# A nanobody against ferrous iron transport protein A

The starting design was a nanobody (VHH) of 112 residues, set against ferrous iron transport protein A from Saprospirales. It met the target with all three complementarity-determining regions (CDRs) and part of its framework. Every structure and outcome described here was computed, and none was measured in an experiment.

Target sequence: MRLNNYSMHLLQLKKNESARIVDYLDKELASRLLTLGLLPETKLTYIRKAPFGGAHYIKFNGHAIALRENEALSIIIEKI

Starting nanobody: EVQLVESGGGLVQAGGSLRLSCVASGIDISKSSMAWYRQPPGNERDWVATISSRYIMIADSVKGRFTVSRDNAKNTLYLQMNSLEPEDTATYYCWDMGQDIWGQGTLVTVSS

Folding the sequences together gives this model.
């Protein structure tokens, strides 16, 4: 199944860019993200990647969340 | 134990093609989310392509030139690279996203 021309994954965002979650690439990877409240239509902002291959930080609903790269890559977004 | 082994890298002239293979053991790749990354000399690794049961996604920099596929009977992930450019020179890695396991990498060198 193919997404429209505006779809991208989270790791294509630049620092401080915001996006809306459209879908998840993989349902198994999505289960923890859904529990955290990262649902389709949720808005988020990319904050930074920690050094040395560390976590990716995003902000949503006033909270900062650390994502592993496989989790971050699984988030399909539309840039706002 | 999950293990991934890349092969198919080498020296190729610009405009040429290569097909990389990633043979998996210890998992059934038909159910896995898998990715290709590359690490150019002296740079951080970059995402190239992802394939899951639901989606195929390709990085903008290689869209139209690279395709990702898998052969479930051979438990093998492929990266077909066409119209290669010198900037595609890198070590290419396959990654099992669910197990968080990387292969050893295969070097691709594209000469002008």
């Amino acid at each position: 199944m193919r997404l429209n021309n505006y779809s991208m994954h989270l790791l294509q965002l630049k620092k401080n860019e915001s996006a809306r979650i459209v879908d998840y690439l993989d349902k198994e990877l999505a289960s923890r993200l859904l529990t955290l409240g990262l649902l389709p239509e949720t808005k988020l902002t990319y904050i930074r990647k920690a050094p040395f291959g560390g976590a990716h930080y995003i902000k949503f609903n006033g909270h900062a969340i650390a994502l592993r790269e496989n989790e971050a890559l699984s988030i399909i977004i539309e840039k706002i | 134990e999950v293990q991934l082994v890349e092969s198919g890298g080498g020296l190729v002239q610009a405009g040429g093609s290569l097909r990389l293979s990633c043979v998996a053991s210890g998992i059934d790749i038909s159910k896995s989310s898998m990715a290709w990354y590359r690490q150019p000399p002296g740079n951080e690794r970059d995402w190239v392509a992802t394939i899951s049961s639901r989606y195929i996604m390709i990085a903008d920099s290689v869209k139209g030139r690279f395709t990702v596929s898998r052969d479930n009977a051979k438990n093998t992930l492929y990266l077909q690279m066409n119209s290669l450019e010198p900037e595609d020179t890198a070590t290419y890695y396959c990654w099992d996203m669910g197990q968080d396991i990387w292969g050893q990498g295969t070097l691709v060198t594209v000469s002008s």

Residues are numbered sequentially along each chain, without an antibody numbering scheme.

CDR2 lay along the target's Asp23 to Leu25. Its Arg54 formed a salt bridge with Asp23 and a hydrogen bond to the Tyr24 backbone, while its Thr50 and Ser52 rested on Leu25, the serine also bonding to that backbone. Binder Tyr55 hydrogen-bonded to target Asp23 and sat among Leu3, Leu25 and Ile76, and binder Met57 covered target Met8, His9 and Ile76.

In CDR1, Ser33 hydrogen-bonded to target Asp26. Framework Tyr37 bonded to target Glu69 and touched Leu73, and framework Trp47 lay against target His9 and Leu73. From CDR3, Trp95 met target Glu69 and Asn70, while Met97 contacted target Leu29, Asn70 and Leu73 and bonded to Asn70 through its own backbone.

Each trial was built on the best design so far, called the reference, and compared with it.

## 1. Arg54Asn

The Arg54Asn replacement was predicted to be neutral for affinity. The shorter, uncharged side chain lost both the salt bridge to target Asp23 and the bond to the Tyr24 backbone, and only grazed target Arg2. These CDR2 interactions apparently contributed little on balance, perhaps because water competes well for such polar groups. The reference kept Arg54.

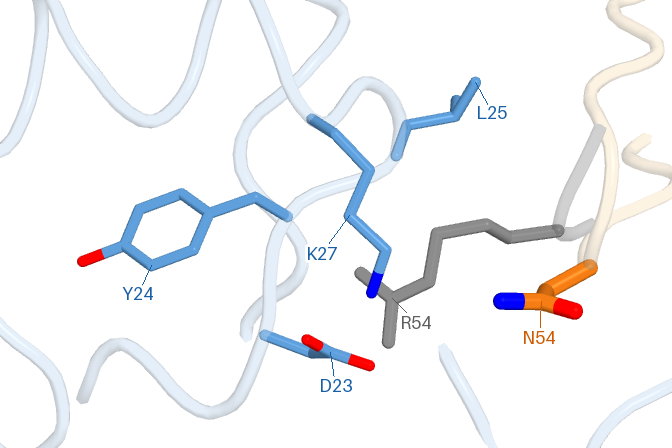
Arg54Asn near target Asp23, Tyr24, Leu25 and Lys27, with the old side chain gray, the new one orange and target residues blue. Only one of the repeated predictions is pictured each time, with dashes for its possible hydrogen bonds; the discussion ignores those that don't recur across predictions.

## 2. Met57Leu

With Met57Leu, the modelled binder gripped the target about as well as before. Methionine had reached target Met8, His9 and Ile76, whereas the branched leucine settled against Ser7 and His9. One medium-sized nonpolar side chain seemed able to stand in for another here. The replacement was not adopted in this trial.

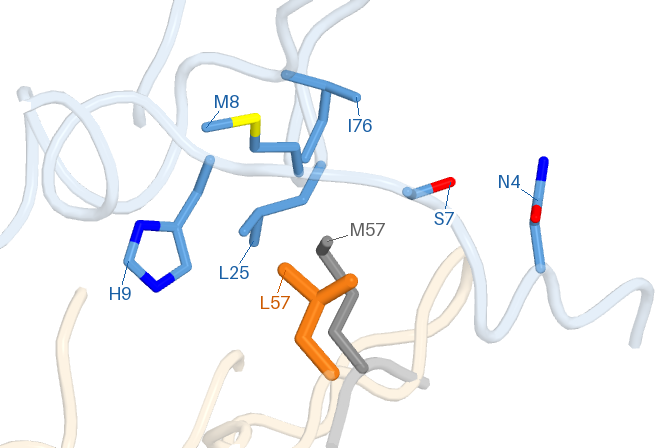
Met57Leu beside target Ser7, Met8, His9 and Ile76.

## 3. Ser52Gly and Tyr55Asp

Together, Ser52Gly and Tyr55Asp were expected to leave the nanobody binding far less tightly. Glycine lost the serine's hydrogen bond to the target's Leu25 backbone. Aspartate gave up the tyrosine's packing and its bond to target Asp23, scarcely reaching Leu3 and Leu25. A small charged group is a poor match for such nonpolar neighbours, although this pair could not show how the cost was divided. Both were discarded.

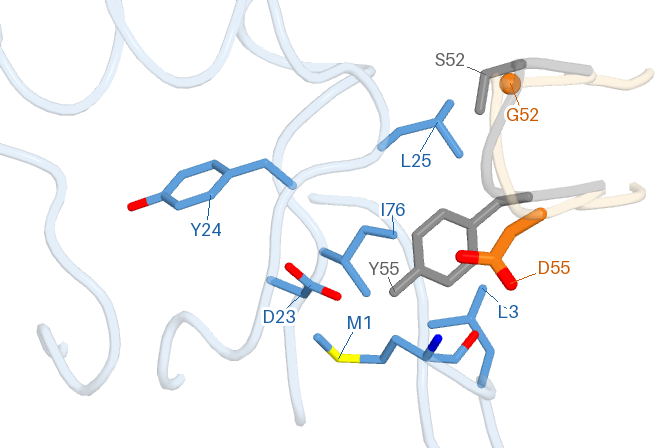
Ser52Gly and Tyr55Asp with target Leu3, Asp23, Leu25 and Ile76.

## 4. Ser33Asn and Met97Phe

The Ser33Asn and Met97Phe replacements greatly reduced predicted affinity. Binder residue 33 switched its hydrogen bond from target Asp26 to the Leu25 backbone. The phenylalanine lay on target Leu25 and Leu73, losing Leu29 and the backbone bond to Asn70.

Elsewhere, binder Ser52 and Arg54 lost their bonds to the target backbone, while binder Glu44 and Thr50 gained bonds to target Gly53 and His9, respectively. The added bulk may have shifted the whole interface, but neither replacement was isolated. Neither was kept.

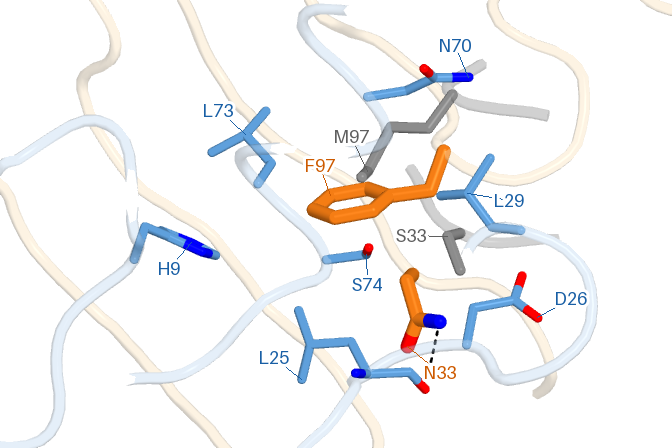
Ser33Asn and Met97Phe among target Leu25, Asp26, Leu29, Asn70 and Leu73.

## 5. Ser33Thr

With Ser33Thr, the computed grip on the target was worse. Like asparagine, threonine left target Asp26 for the Leu25 backbone. It also leaned on Leu25, against which binder Ser52 no longer packed, and binder Met97 picked up target Ser74. Since threonine adds only a methyl group, the result suggested limited room at this CDR1 position. Serine stayed.

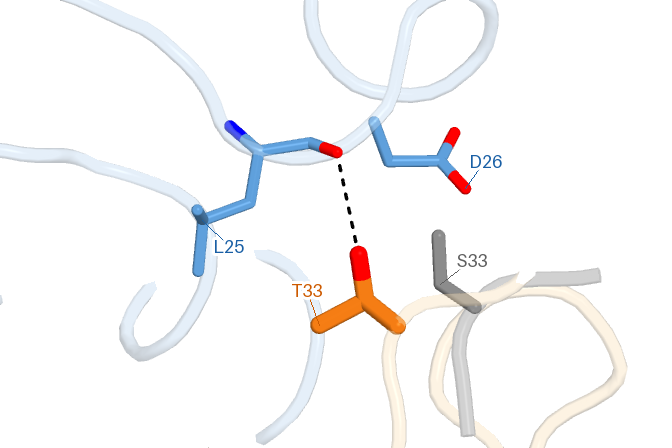
Ser33Thr next to target Leu25 and Asp26.

## 6. Tyr55Glu

Tyr55Glu was predicted to leave the nanobody bound much less tightly. Glutamate still reached target Leu3 and Leu25 but lost Ile76 and the hydrogen bond to Asp23, while binder Met97 shifted its packing from target Asn70 to Ser74. Exchanging an aromatic ring for a carboxylate probably removed buried nonpolar surface and put a negative charge near an acidic neighbour. The reference was unchanged.

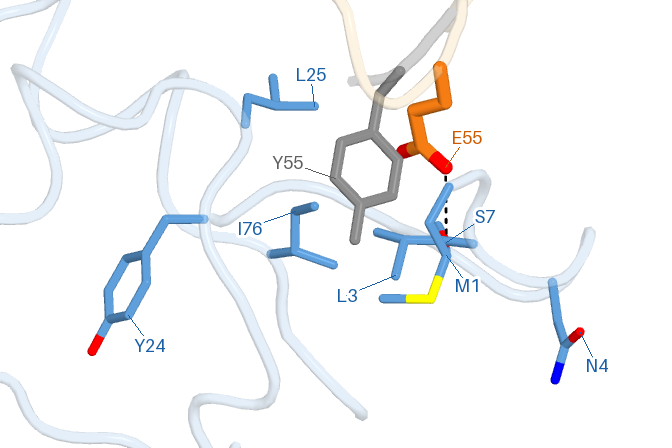
Tyr55Glu with target Leu3, Tyr24, Leu25 and Ile76.

## 7. Tyr55Leu

The Tyr55Leu replacement reduced computed affinity and was set aside. Leucine retained only target Leu25, without the tyrosine's reach to Leu3 and Ile76 or its bond to Asp23. The loss was smaller than with glutamate, suggesting that nonpolar character supplied part of what this site needed, and the ring's size or its hydroxyl the rest.

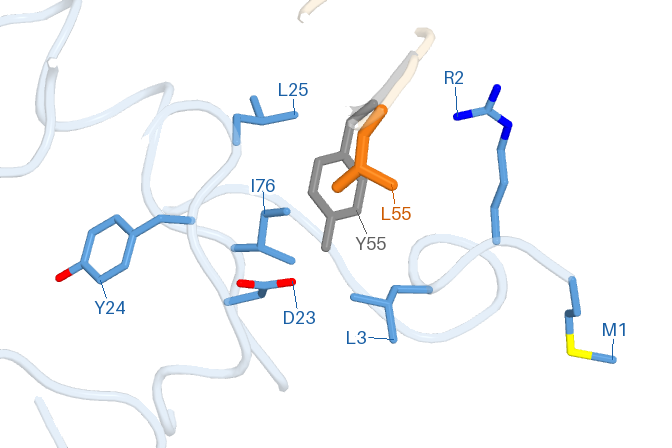
Tyr55Leu near target Leu3, Asp23, Leu25 and Ile76.

## 8. Gly98Arg

With Gly98Arg, the binder was predicted to grip the target better. Glycine in CDR3 had merely brushed target Leu29. Arginine formed salt bridges with target Asp26 and Glu28 and lay against Glu28 and Leu29. The gain plausibly came from matching both features of this patch, with a positive tip for the acids and a hydrocarbon stem for the leucine. This design became the reference.

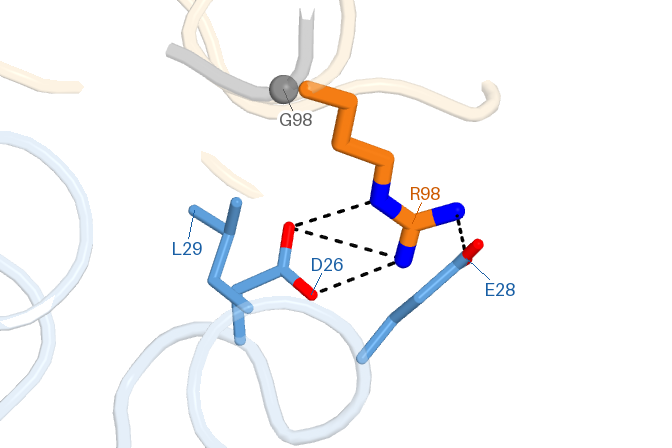
Gly98Arg beside target Asp26, Glu28 and Leu29.

## 9. Ser52Pro

Ser52Pro was expected to leave binding about as tight as before. Proline made no lasting target contact, so the serine's packing and hydrogen bond at target Leu25 disappeared. Binder Tyr55 moved from target Leu25 toward Ser7, and binder Arg54 lost its bond to target Tyr24 but escaped the like charge of Lys27. Framework Tyr37 and Trp47 gained contacts with target Leu73 and Gln12, respectively. These changes may have offset one another, and Ser52 was retained.

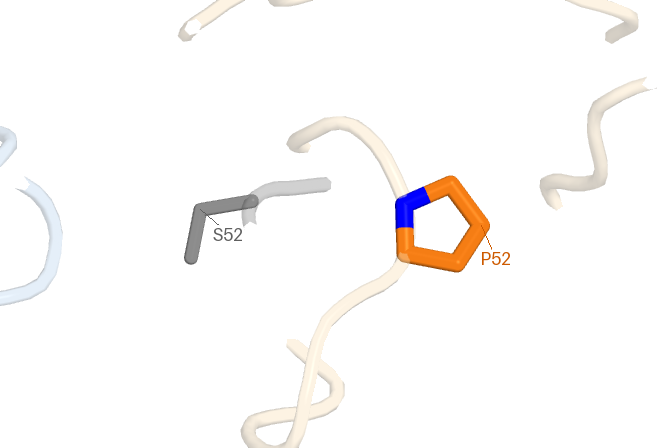
Ser52Pro, with the old binder laid onto the new pose and no target residue close enough to draw.

## 10. Ser53Arg and Asp100Glu

The Ser53Arg and Asp100Glu replacements lowered predicted affinity. Neither original residue had held a steady contact, nor did the new arginine. The longer glutamate reached a salt bridge with target Arg68 and touched Asn70, and binder Trp47 and Trp95 gained packing. However, binder Ser33 and Ser52 lost their hydrogen bonds to target Asp26 and Leu25. The contacts did not clearly explain the decline, and the pair was dropped despite its new salt bridge.

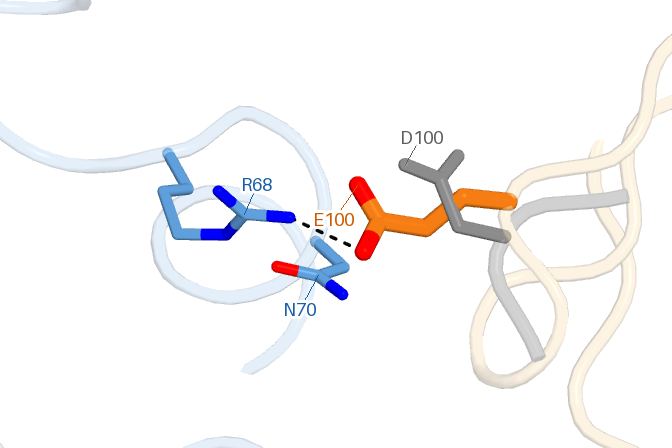
Asp100Glu with target Arg68 and Asn70.

## 11. Arg54Val and Arg98Lys

With Arg54Val and Arg98Lys, the modelled grip weakened. Valine lost the interactions with target Asp23 and Tyr24 and only skimmed Met1 and Arg2. Lysine preserved the salt bridges to target Asp26 and Glu28, with packing shifted from Glu28 to Asp26. Because asparagine had been tolerated at binder position 54, the lost salt bridge alone seemed an unlikely cause. Valine's branching or lysine's smaller charged group could have been responsible. Both arginines stayed.

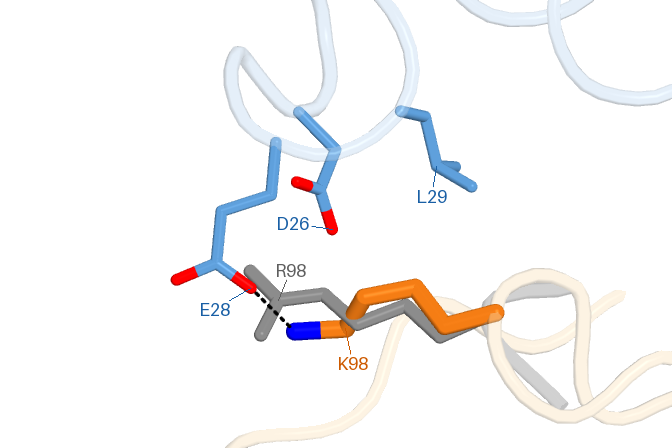
Arg98Lys near target Asp26, Glu28 and Leu29.

## 12. Tyr55Ser

By prediction, Tyr55Ser left the nanobody binding far less tightly. Serine lost the bond to target Asp23 and the packing against Asp23, Leu25 and Ile76, making only glancing contact with Leu3 and Leu25. New contacts from binder Tyr37 and Trp95 to target Leu73 did not compensate. As serine is uncharged and has a hydroxyl of its own, the result pointed to the bulk and reach of the ring. Tyr55 remained.

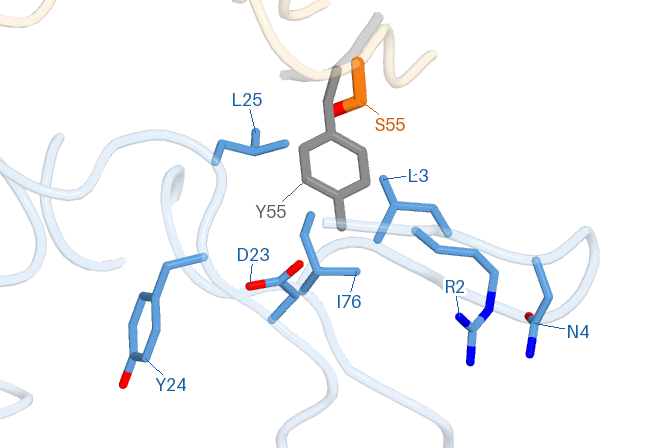
Tyr55Ser among target Leu3, Asp23, Leu25 and Ile76.

## 13. Met57Leu and Met97Val

The Met57Leu and Met97Val replacements enhanced predicted affinity, and both entered the reference. Leucine held target Met8 and His9 but released Ile76. Valine kept the backbone bond to target Asn70 and the packing against Asn70 and Leu73, giving up Leu29.

Framework Glu44 gained a hydrogen bond to the backbone of target Phe52, and framework Trp47 gained target Leu11 and Gln12, while binder Ser33 and Ser52 lost their bonds to target Asp26 and Leu25. The shorter side chains may have let the framework settle closer. The earlier neutral result for Met57Leu hinted at a role for valine, but it came from a different reference, and Met97Val was not tried alone.

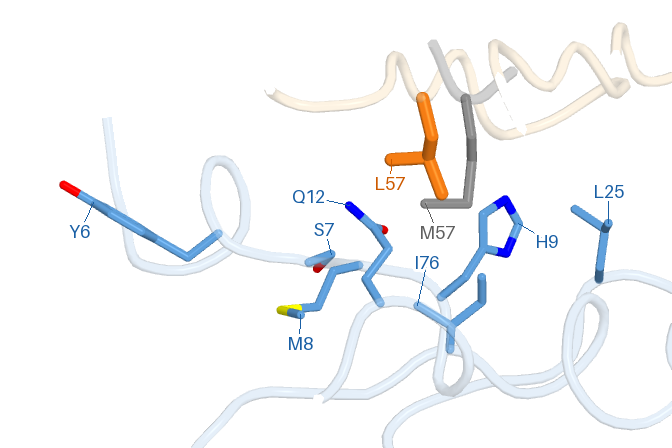
Met57Leu beside target Met8, His9, Gln12 and Ile76.

## 14. Asp28Leu

With Asp28Leu, the computed grip was about the same. Neither side chain at this CDR1 position made a persistent contact with the target, which probably explained why exchanging a charge for a nonpolar group mattered so little. The replacement was not carried forward.

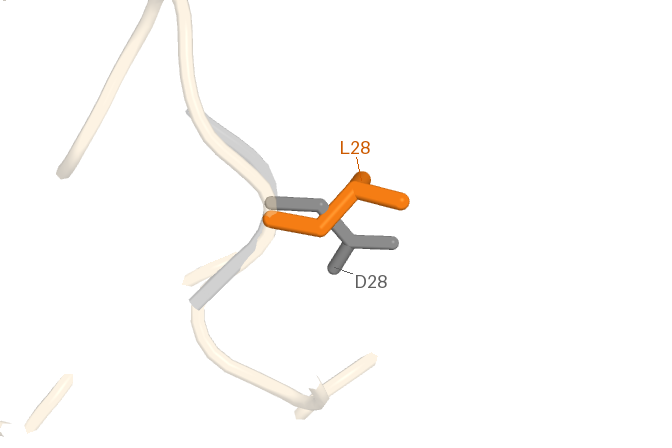
Asp28Leu in the binder, with no target residue near enough to draw.

## 15. Ser30Glu

Ser30Glu was expected to leave the nanobody bound about as tightly as the reference. This CDR1 residue had no stable target contact before or after, so the added negative charge apparently found nothing to attract or repel. The reference kept serine.

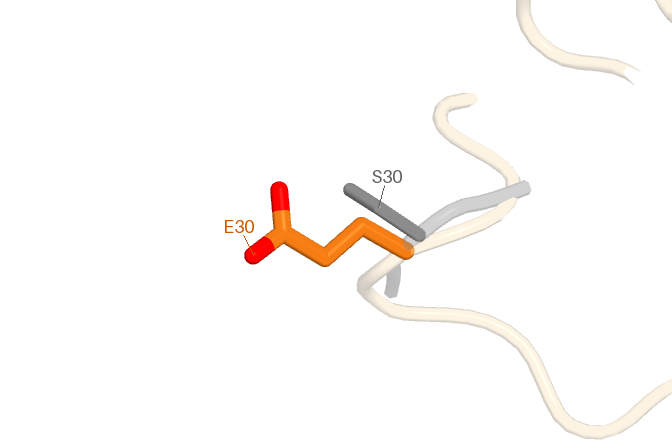
Ser30Glu in the binder, with no target residue within drawing distance.

## 16. Ser53Val and Arg54Lys

The Ser53Val and Arg54Lys replacements were neutral with respect to modelled affinity. Binder position 53 remained without a steady partner. Lysine maintained the salt bridge to target Asp23 but lost the bond to the Tyr24 backbone, again suggesting that this bond was dispensable. Neither replacement was retained.

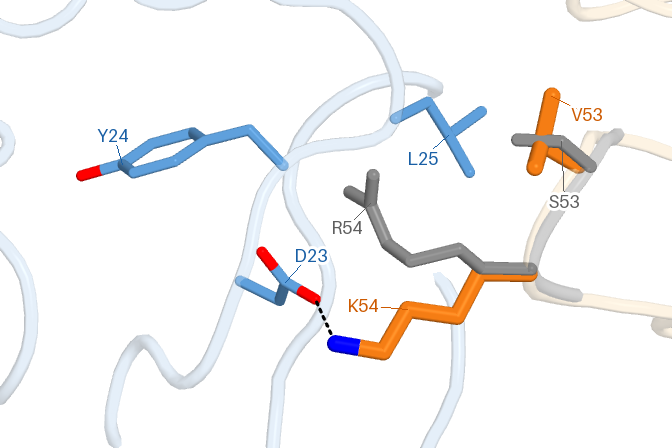
Ser53Val and Arg54Lys near target Asp23, Tyr24 and Leu25.

## 17. Trp95Leu

With Trp95Leu, the binder was predicted to hold the target about as well. Tryptophan had covered target Glu69, Asn70 and Leu73, whereas leucine hardly reached Leu73. Binder Asp100 took up packing against target Asn70 as binder Val97 lost it. The contacts did not readily explain why so large a ring could be spared, though covering a mostly polar surface may have earned it little. Trp95 stayed.

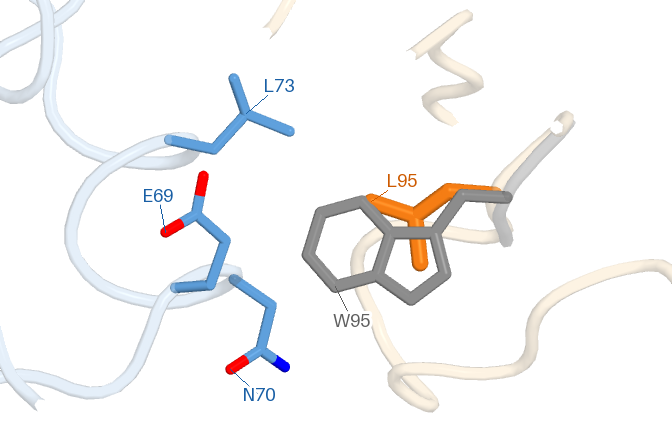
Trp95Leu with target Glu69, Asn70 and Leu73.

## 18. Ser33Asn and Thr50His

Ser33Asn with Thr50His left the computed binding far weaker. Binder residue 33 exchanged packing against target Leu25 for a bond to its backbone. Histidine touched target His9 and Leu73 but lost the threonine's hydrogen bond to His9. Binder Trp47 and Tyr55 also lost packing against target Leu11 and Asp23, respectively. Crowding at position 33 would fit the earlier trials, although the histidine could have contributed as well. Both were rejected.

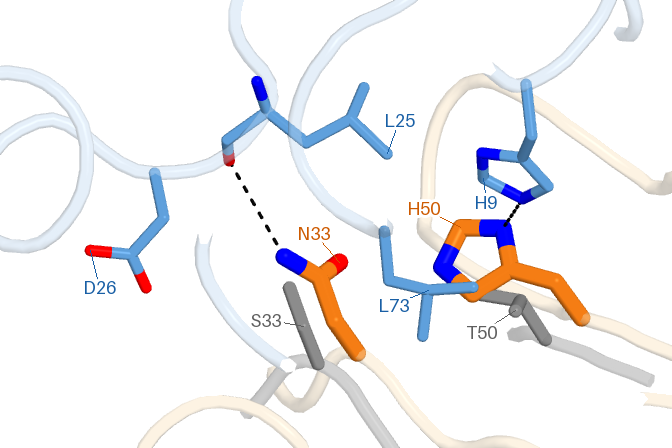
Ser33Asn and Thr50His among target His9, Leu25, Asp26 and Leu73.

## 19. Ile29Val and Ser53Val

The Ile29Val and Ser53Val replacements left predicted affinity essentially unchanged. Neither position, one in CDR1 and the other in CDR2, engaged the target consistently before or after, so there was presumably little to gain or lose. The reference stood.

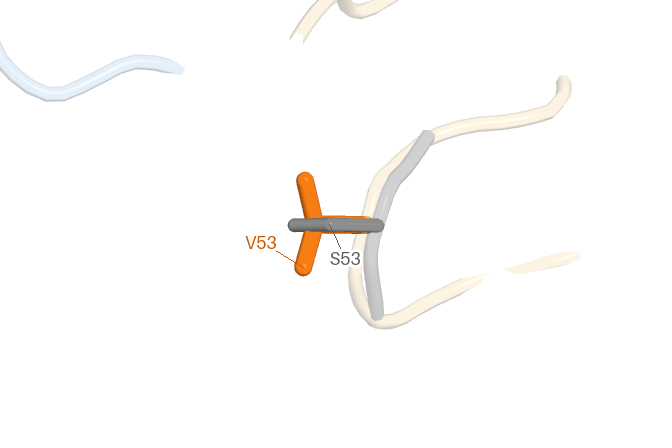
Ser53Val in the binder, with no target residue close enough to show.

## The resulting design and what the target favored

The best design was the reference established in trial 13, carrying Met57Leu, Met97Val and Gly98Arg. It was predicted to bind far better than the starting nanobody, and its interface was modelled with confidence.

Final nanobody: EVQLVESGGGLVQAGGSLRLSCVASGIDISKSSMAWYRQPPGNERDWVATISSRYILIADSVKGRFTVSRDNAKNTLYLQMNSLEPEDTATYYCWDVRQDIWGQGTLVTVSS

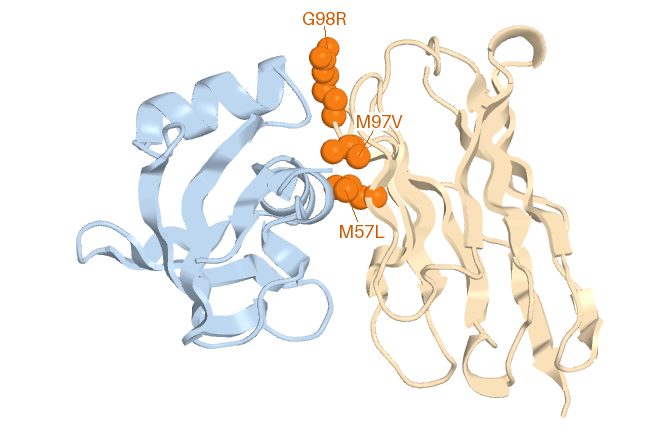
The whole final complex, with the target pale blue, the binder pale orange and the side chains of Leu57, Val97 and Arg98 as orange spheres.

The predictions most clearly favored two binder residues. Tyrosine at 55 spanned target Leu25 and Ile76 while bonding to Asp23, and every alternative tried fared worse. Arginine at 98 supplied a long, positive side chain for target Asp26 and Glu28. Compact nonpolar residues were favored as a pair, with leucine at 57 against target Met8 and His9, and valine at 97 against target Asn70 and Leu73. The best design also kept a small serine at 33 beside target Leu25 and a threonine at 50 bonded to target His9.

The framework completed the modelled interface, although its positions were never varied. Its Tyr37 bonded to target Glu69, its Trp47 covered target His9, Leu11, Gln12 and Leu73, and its Glu44 paired with target Lys49 and the backbone of Phe52 and Gly53. Binder positions 28, 29, 30, 52, 53, 54 and 95 each tolerated at least one replacement without benefit.

The predictions argued against small or acidic residues at 55 and against enlarging residue 33. Phenylalanine at 97 and histidine at 50 remained suspect, but each was seen only alongside Ser33Asn. Overall, they favored an aromatic anchor at the target's nonpolar patch, a positive charge at the adjoining acidic patch, and modestly sized side chains around them.